# A nanobody against a Micrococcales glutaredoxin domain-containing protein

The target, a glutaredoxin domain-containing protein from Micrococcales: MTAPVPVTVYSKPSCVQCTATKRHLDRKHITYEEDDATTDGNLAAILSLGHKAAPVVVIAPDGPGSELSWAEYRPDLIDALAENRIDDIRNALDRKAT

The starting nanobody, numbered sequentially along its chain: QVQLVESGGGLVQAGDSLTLSCAASGRTFIIRIMGWFRQHPGKEREFVASISWSGGSTYYADSVKGRFTISRDDVKNMVYLQMNSLKPEDTAVYYCAAKLGDNIKNVYVGYPYWGQGTQVTVSS

The two are predicted to dock like this:
């Protein structure tokens, strides 16, 4: 019935916030794809989303073309995602986007 | 920024073939993967096929394998979708999209650039 929201985490080795993000997602039983934040293509993708460094979490709550994303370890957003509170995530990201 | 323009849609009969084209312009050097998606009435966009910008790797949705072929012309910055053995279920608006990330199998995220779409209608 309820399809899980697709989640991708761009991460790198020796990254404390990346570890915290992945552990929090695991704790909330959120399935995610992990991609390497250090490749040229993935770094360009991160920069095009308006972020500077790993970790970057990208979700697609309404399928392709519906992406929302954030950088850094954001336990508030991971908790909201686990509870399917997508509008709370949108509102939080809009305030940060100027 | 990257601009994408689709063309080649139309009305065809079941069993016919049709080729869609997507022209990329602007900062095309940032593109890593090109994809085709489609949207049936009242549904979310769904993945159809993708190709690496170098042309070395392709990936297809199960529903189109063996019937559709994605290809790229690196001189013209064009991507094509050859659609053979068309069925009424293939009726949709088809979108070209450009992916900046490297993971061709991650079909849901990493596509920030989209065309406006081209209608394909397959009659019985």

All structures and effects described here come from computation, not measurement.

## CDR3 beside the target's strands and loops

Trial 1 makes two swaps in the binder's CDR3, N103S and N106F, for a predicted loss in binding. In the starting design, which is the incumbent, N103 hydrogen-bonds to target D35 and N106 to target T8, both on strands. The variant has no reliable pose, so its contacts are unknown. Serine may be too short to reach its partner, and phenylalanine cannot make the same bond.

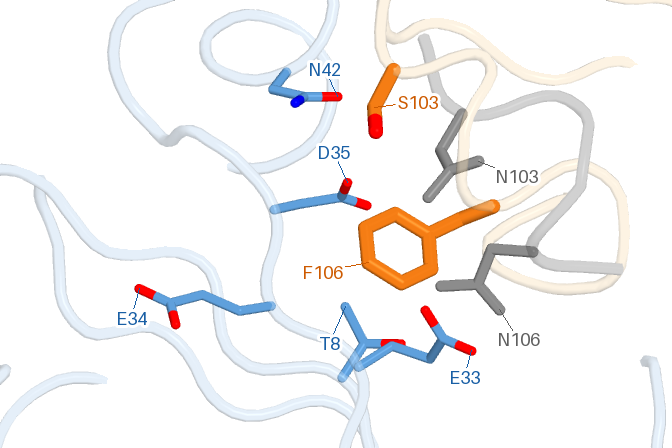
N106F and N103S laid onto the incumbent's pose near target T8 and D35, with old side chains gray, new ones orange and target residues blue. Here and below, any dashes link polar atoms that lie close in one sampled model; only those that persist from model to model count as bonds in the text.

In trial 2, the R32K, L100M and Y108R form of the binder is expected to grip the target less tightly. R32, in CDR1, rests against target G41, L100 against target A45, and Y108 against the target's loop prolines P6 and P64. The variant cannot be placed with confidence. Aromatic rings pair well with prolines, so Y108R is a plausible culprit, though it is not tested alone.

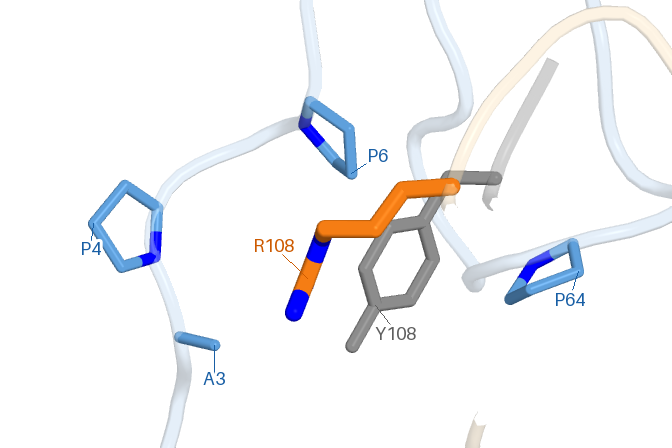
Y108R beside target P4, P6 and P64.

For trial 3, with G101H, D102S and G110H, the model gives severely impaired binding. The binder's D102 hydrogen-bonds to target T39 and to the backbone of G41 and N42, an arrangement well suited to a carboxylate at the start of a helix. Binder G101 skims that helix, and G110 bonds through its backbone to target E67. No dependable pose emerges: serine may not sustain the network, and the histidines may not fit.

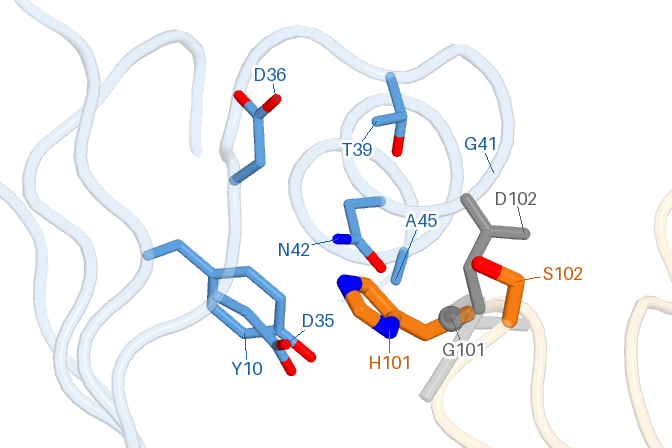
G101H and D102S laid onto the incumbent's pose near target T39, G41, N42 and A45.

Trial 4 combines N106R, Y108V and G110R, which are predicted to be highly detrimental to binding. They alter the residues that meet target T8, the two prolines and E67, and the complex becomes uncertain. Arginine might seem a natural partner for E67, but the existing bond comes from the binder's backbone, which may need glycine's compactness.

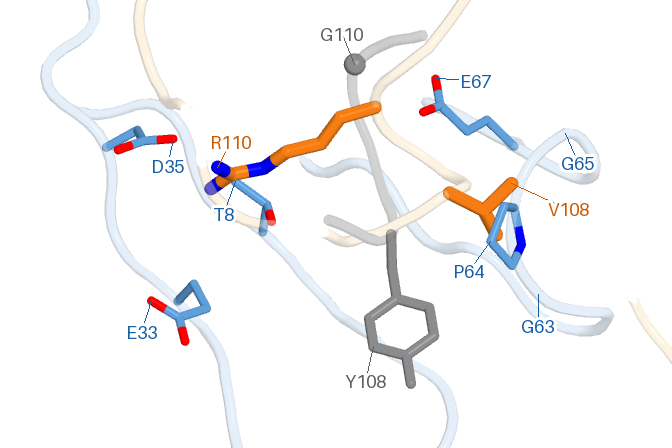
Y108V and G110R laid onto the incumbent's pose near target P64, G65 and E67.

## The helix around G41 and A45

Following R32S, L100Q and Y108E in trial 5, the target is expected to be bound far worse than by the incumbent. The old side chains cover target G41, A45, P6 and P64, surfaces with little to offer a polar side chain. The replacements have no trustworthy placement, but a loss of nonpolar coverage is a reasonable explanation.

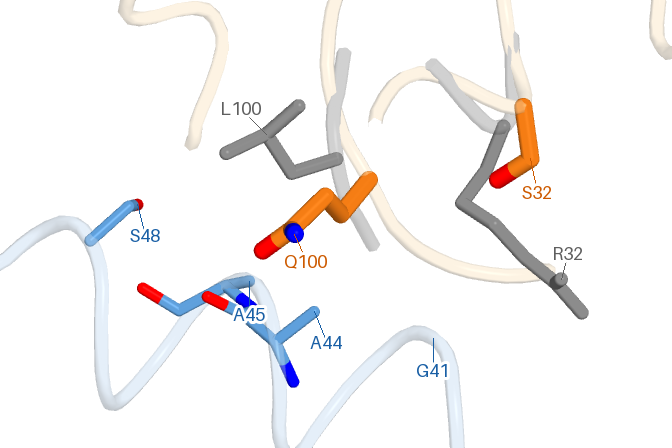
L100Q and R32S laid onto the incumbent's pose near target G41, A44 and A45.

Trial 6, with D102L and G110H, likely yields a much poorer binder than the incumbent, according to the model. Leucine is close to aspartate in size but cannot accept hydrogen bonds from target T39 or the helix backbone. The binding mode is unresolved, and because G110H again accompanies the swap at 102, their effects cannot be separated.

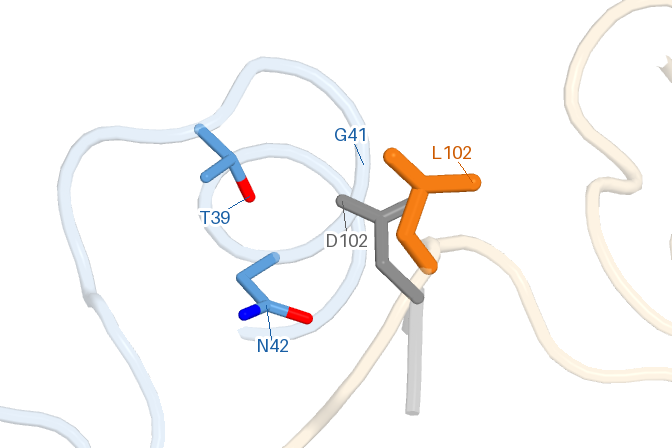
D102L laid onto the incumbent's pose near target T39, G41 and N42.

In trial 7, R32E with L100V is computed to be roughly binding-neutral. E32 lies against target G41 as arginine does, suggesting that this contact needs no positive charge. V100 reaches target A44 as well as A45, and the binder's D102 adds a hydrogen bond to target N42. These additions bring no clear advantage, and neither swap is carried forward.

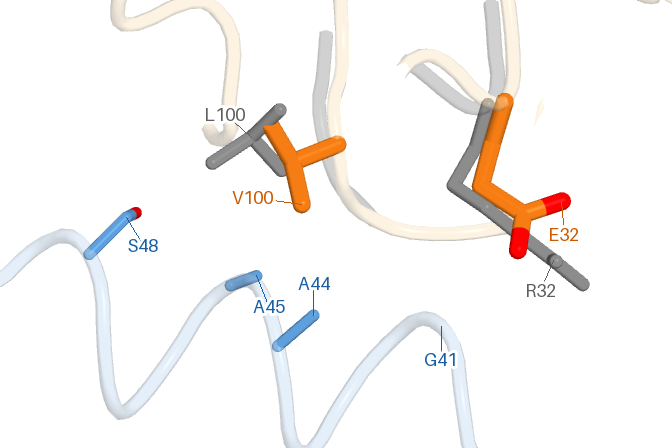
L100V and R32E beside target G41, A44 and A45.

The L100Q, G101F and Y111F form, in trial 8, is predicted to grip the target far less tightly. In the incumbent, L100 meets target A45, G101 grazes the same helix, and Y111 only brushes target E67. No convincing pose is found for the variant. Glutamine may suit the alanine surface poorly, and a ring at 101 may crowd the helix.

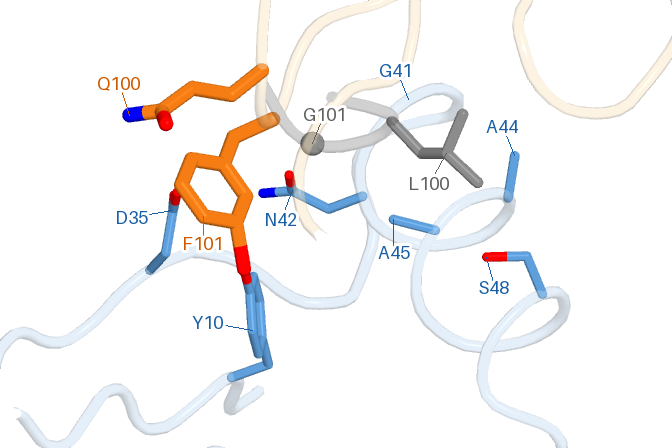
G101F and L100Q beside target G41, N42, A44 and A45.

Trial 9 pairs L100S with G110R, and the model returns greatly impaired binding. Serine offers target A45 less hydrocarbon than leucine does, while arginine adds bulk where the binder's backbone approaches target E67. Either could be responsible, and the uncertain structure does not distinguish them.

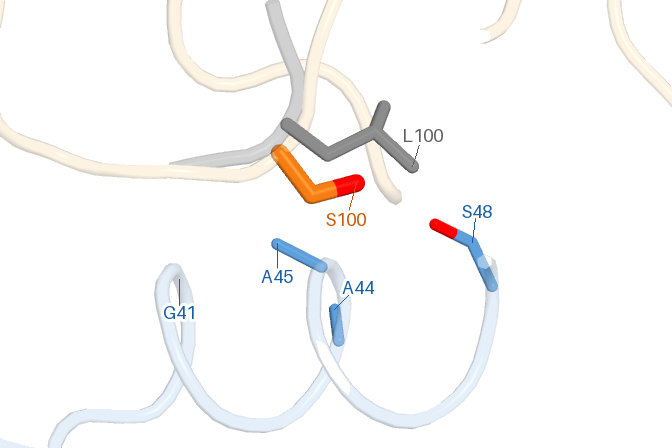
L100S beside target A44, A45 and S48.

As far as predicted binding goes, R32E, N106S and G110D in trial 10 are strongly detrimental. The variant finds no settled position. Since R32E is tolerated in trial 7, suspicion falls on the other swaps: serine may miss target T8, and aspartate brings a negative charge near target E67.

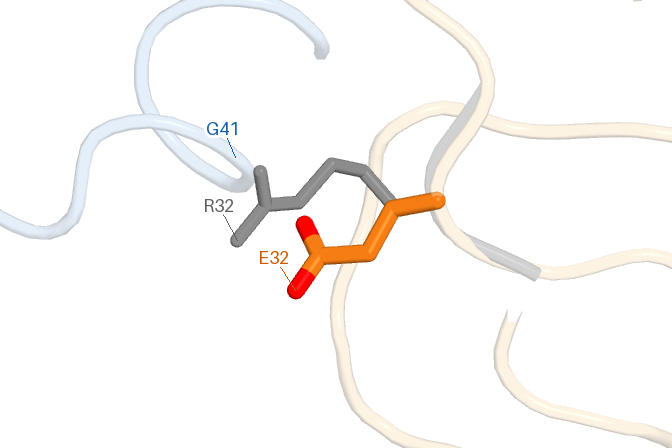
R32E laid onto the incumbent's pose near target G41.

With R32G and G101Y in trial 11, the target is modelled as bound much worse than by the incumbent. The first swap removes the side chain covering target G41, and the second puts a large ring beside G41, N42 and A45. The pose is unreliable, but the result echoes those with histidine and phenylalanine at 101 and is consistent with limited room there.

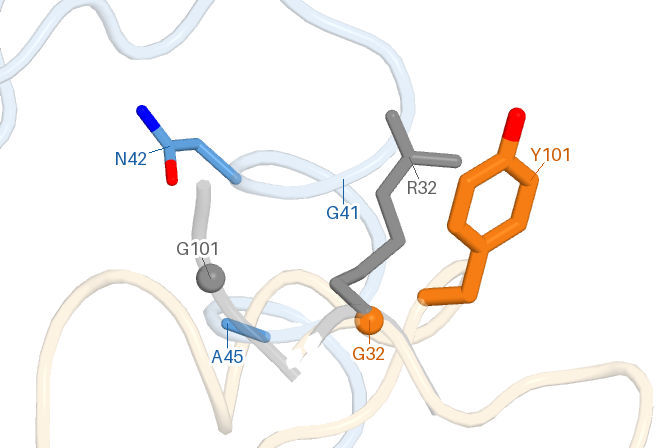
G101Y and R32G laid onto the incumbent's pose near target G41, N42 and A45.

## CDR3 across helix, strand and loop

Trial 12 introduces R32T, N106K and Y108M, likely making a far poorer binder than the incumbent in the model. The original residues contact target G41, T8 and the proline pair, respectively, and the new ones cannot be located with any certainty. Methionine is hydrophobic but has no flat face for the prolines, and lysine may be a poor stand-in for the short amide at T8.

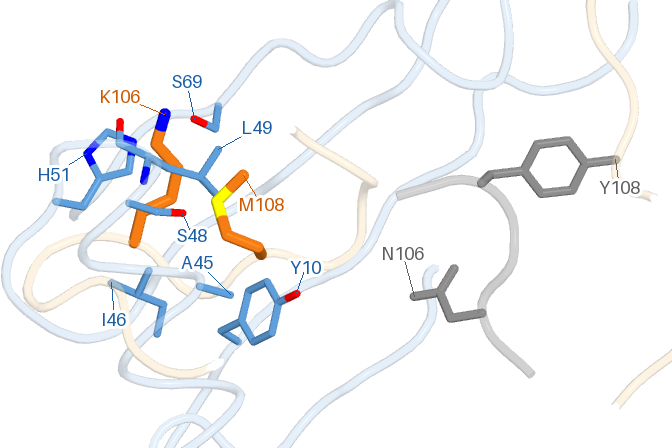
Y108M and N106K laid onto the incumbent's pose, with target Y10, A45, S48 and L49 drawn.

In trial 13, L100N with Y111M is a large predicted loss for binding. Asparagine puts a polar group where leucine meets target A45, and the variant lacks a credible pose. Y111 has only marginal contact with target E67, so any cost of replacing it is not evident from the interface.

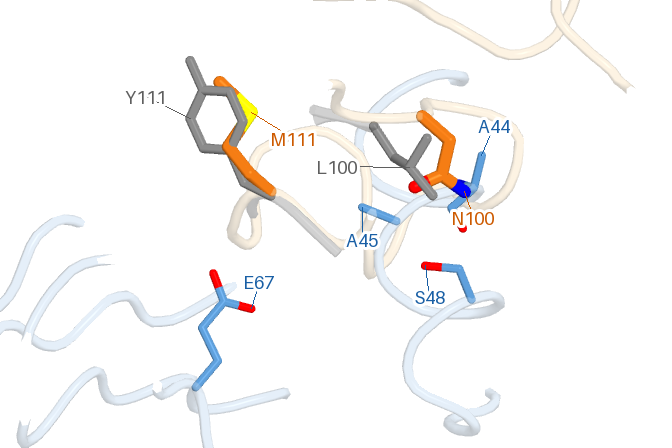
L100N and Y111M laid onto the incumbent's pose near target A44, A45 and E67.

The L100V, V107P and P112F form, in trial 14, is expected to grip the target far more tightly. Where P112 scarcely reaches target S48, F112 lies across A45, S48 and L49, and V100 again covers both A44 and A45. P107, like the valine before it, only skims target P64. Elsewhere, binder Y108 adds contact with target A60 and G63, and binder V109 with target Y10.

Phenylalanine plausibly covers an underused, largely nonpolar stretch of helix, while proline may steady CDR3. No single swap can take the credit, and all three pass into the new incumbent.

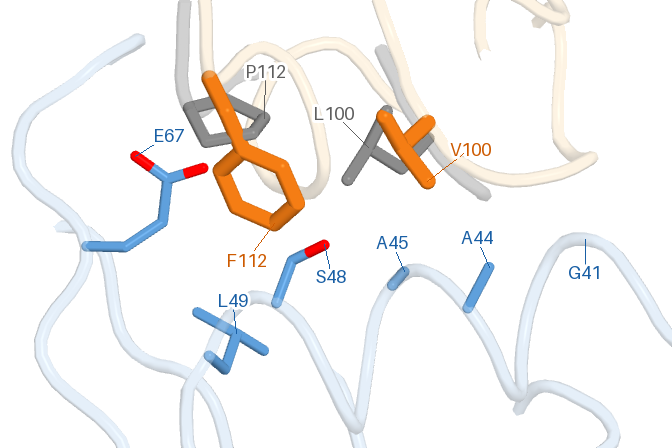
L100V and P112F beside target A44, A45, S48 and L49.

For N103P, P107F and F112S in trial 15, the model indicates sharply impaired binding. In this incumbent, N103 only lightly touches target E33 and D35, and P107 remains peripheral, whereas F112 is well seated on the helix. The variant's placement is doubtful. Losing the ring at 112 could explain the result, as could reshaping CDR3 by adding one proline and removing another.

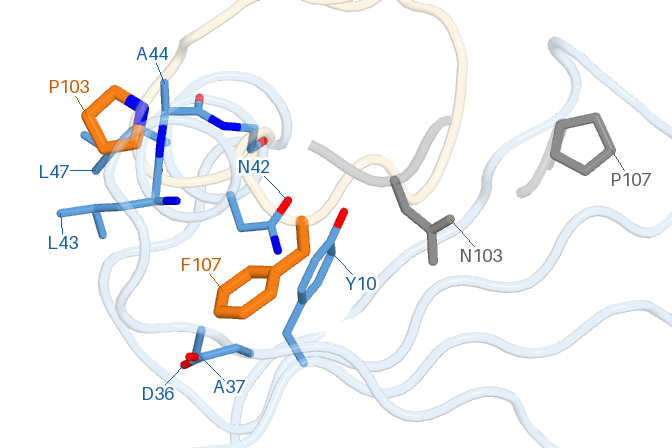
P107F and N103P laid onto the incumbent's pose, with target Y10, N42, A44 and A45 drawn.

Trial 16 makes F29S and V109I, which together are predicted to be beneficial for binding. Binder position 29, in CDR1, has no consistent target contact before or after. I109 meets the same strand residues as valine, target T8, Y10 and V58. Its extra carbon may fill that site better, although the contacts do not establish the cause. Both swaps join the incumbent.

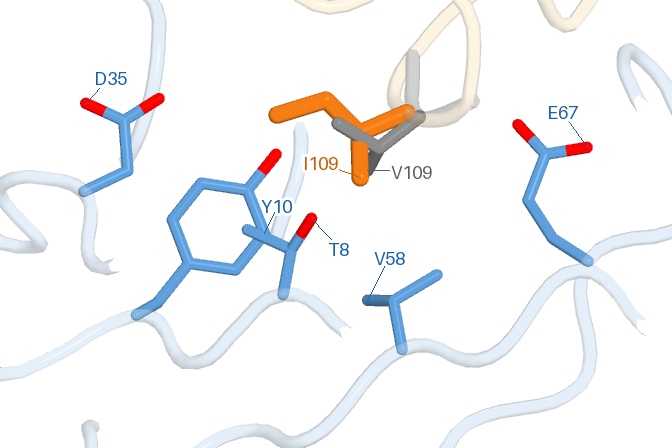
V109I beside target T8, Y10 and V58.

Following V100L and D102S in trial 17, the target is expected to be bound far worse than by the incumbent. V100 covers target A44 and A45, D102 bonds to target T39 and the start of the helix, and their replacements yield no secure pose. Leucine at 100 is compatible with the starting interface, which makes the loss of aspartate the likelier cause.

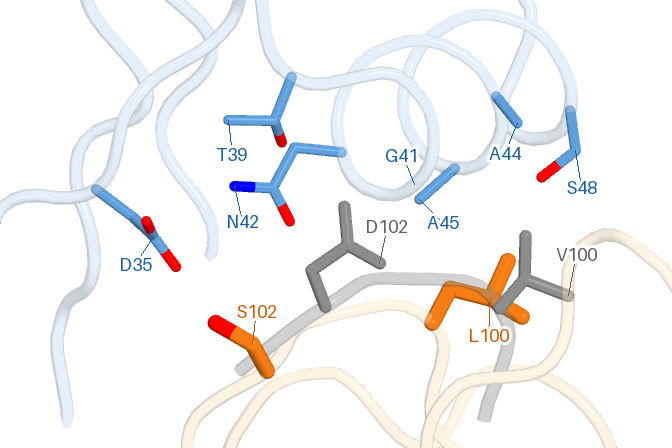
V100L and D102S beside target T39, G41, N42, A44 and A45.

## The loop around P64 and the flanking helix

Trial 18, with P107T, Y108Q and F112Y, is computed to give a much poorer binder than the incumbent. Q108 keeps target P6 and P64 but loses A60 and G63, and the binder's framework R45 also leaves P64. T107 stays at the margin. Y112 retains the helix contacts and adds a hydrogen bond to the backbone of target A45, while binder R32 and I109 newly touch target D40 and E67, respectively. These additions evidently fail to compensate, perhaps because the loop is less well covered.

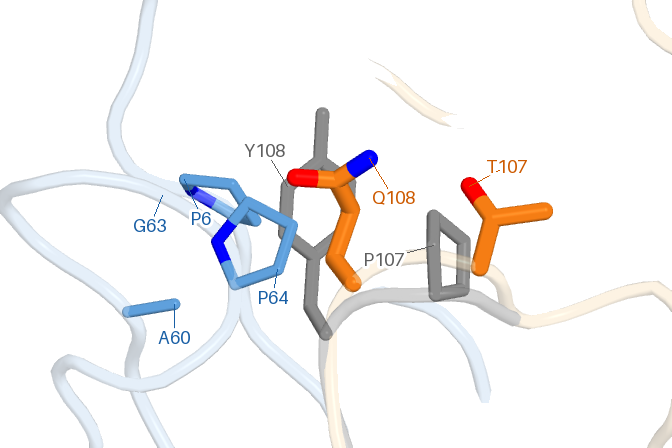
Y108Q and P107T beside target P6, A60, G63 and P64.

In trial 19, P107A with Y111F is a large predicted loss for binding. Locally little changes: A107 gives up a faint contact with target P64, and F111 still grazes target E67. Farther away, binder R32 leaves target G41, V100 leaves A44, and D102 loses its bond to the G41 backbone. D102 gains contact with target N42, and binder Y113 touches and hydrogen-bonds to target S48. The pattern suggests that residues with little contact of their own can help position CDR3.

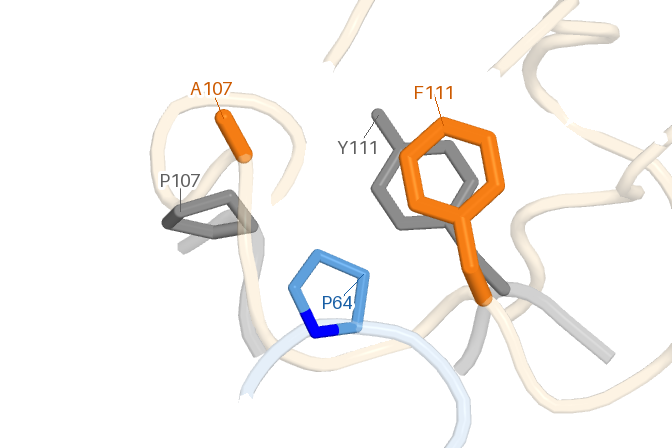
Y111F and P107A, with target P64 drawn.

## The interface as a whole

The best design is the incumbent from trial 16, carrying F29S, L100V, V107P, V109I and P112F. It is predicted to bind far better than the starting nanobody, with a confidently modelled interface.

Its sequence: QVQLVESGGGLVQAGDSLTLSCAASGRTSIIRIMGWFRQHPGKEREFVASISWSGGSTYYADSVKGRFTISRDDVKNMVYLQMNSLKPEDTAVYYCAAKVGDNIKNPYIGYFYWGQGTQVTVSS

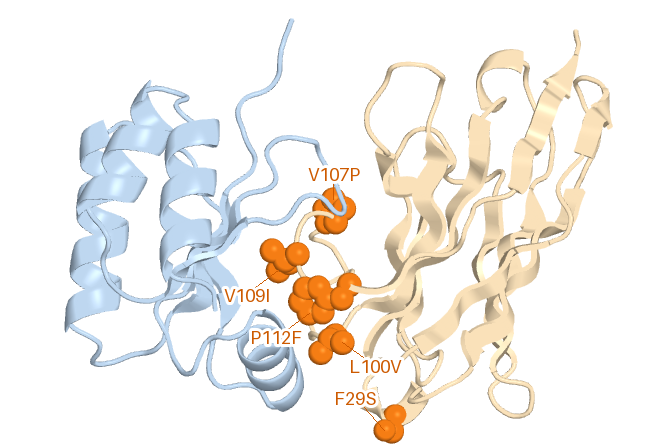
The final complex, with the target pale blue, the binder pale orange and side chains that differ from the start as orange spheres.

The predictions favor a CDR3 that joins nonpolar coverage to a few well-placed polar groups. On the target's helix, they favor aspartate at binder position 102 for T39 and the G41–N42 backbone, a compact hydrophobic residue at 100 for A44 and A45, and phenylalanine at 112 for A45, S48 and L49. On the strands, they favor isoleucine at 109 against T8, Y10 and V58, with the binder's N103 and N106 bonding to target D35 and T8. The target loop around P64 is met by the binder's Y108, supported by framework F37, R45 and W114.

The modelled results also favor keeping binder G101, P107, G110 and Y111, probably for fit and loop shape, while position 32 appears able to take either charge. They argue against polar residues at 100, bulk at 101 or 110, and removal of the carboxylate at 102 or the ring at 108. Because every trial changes several residues, these preferences remain inferences from combined swaps.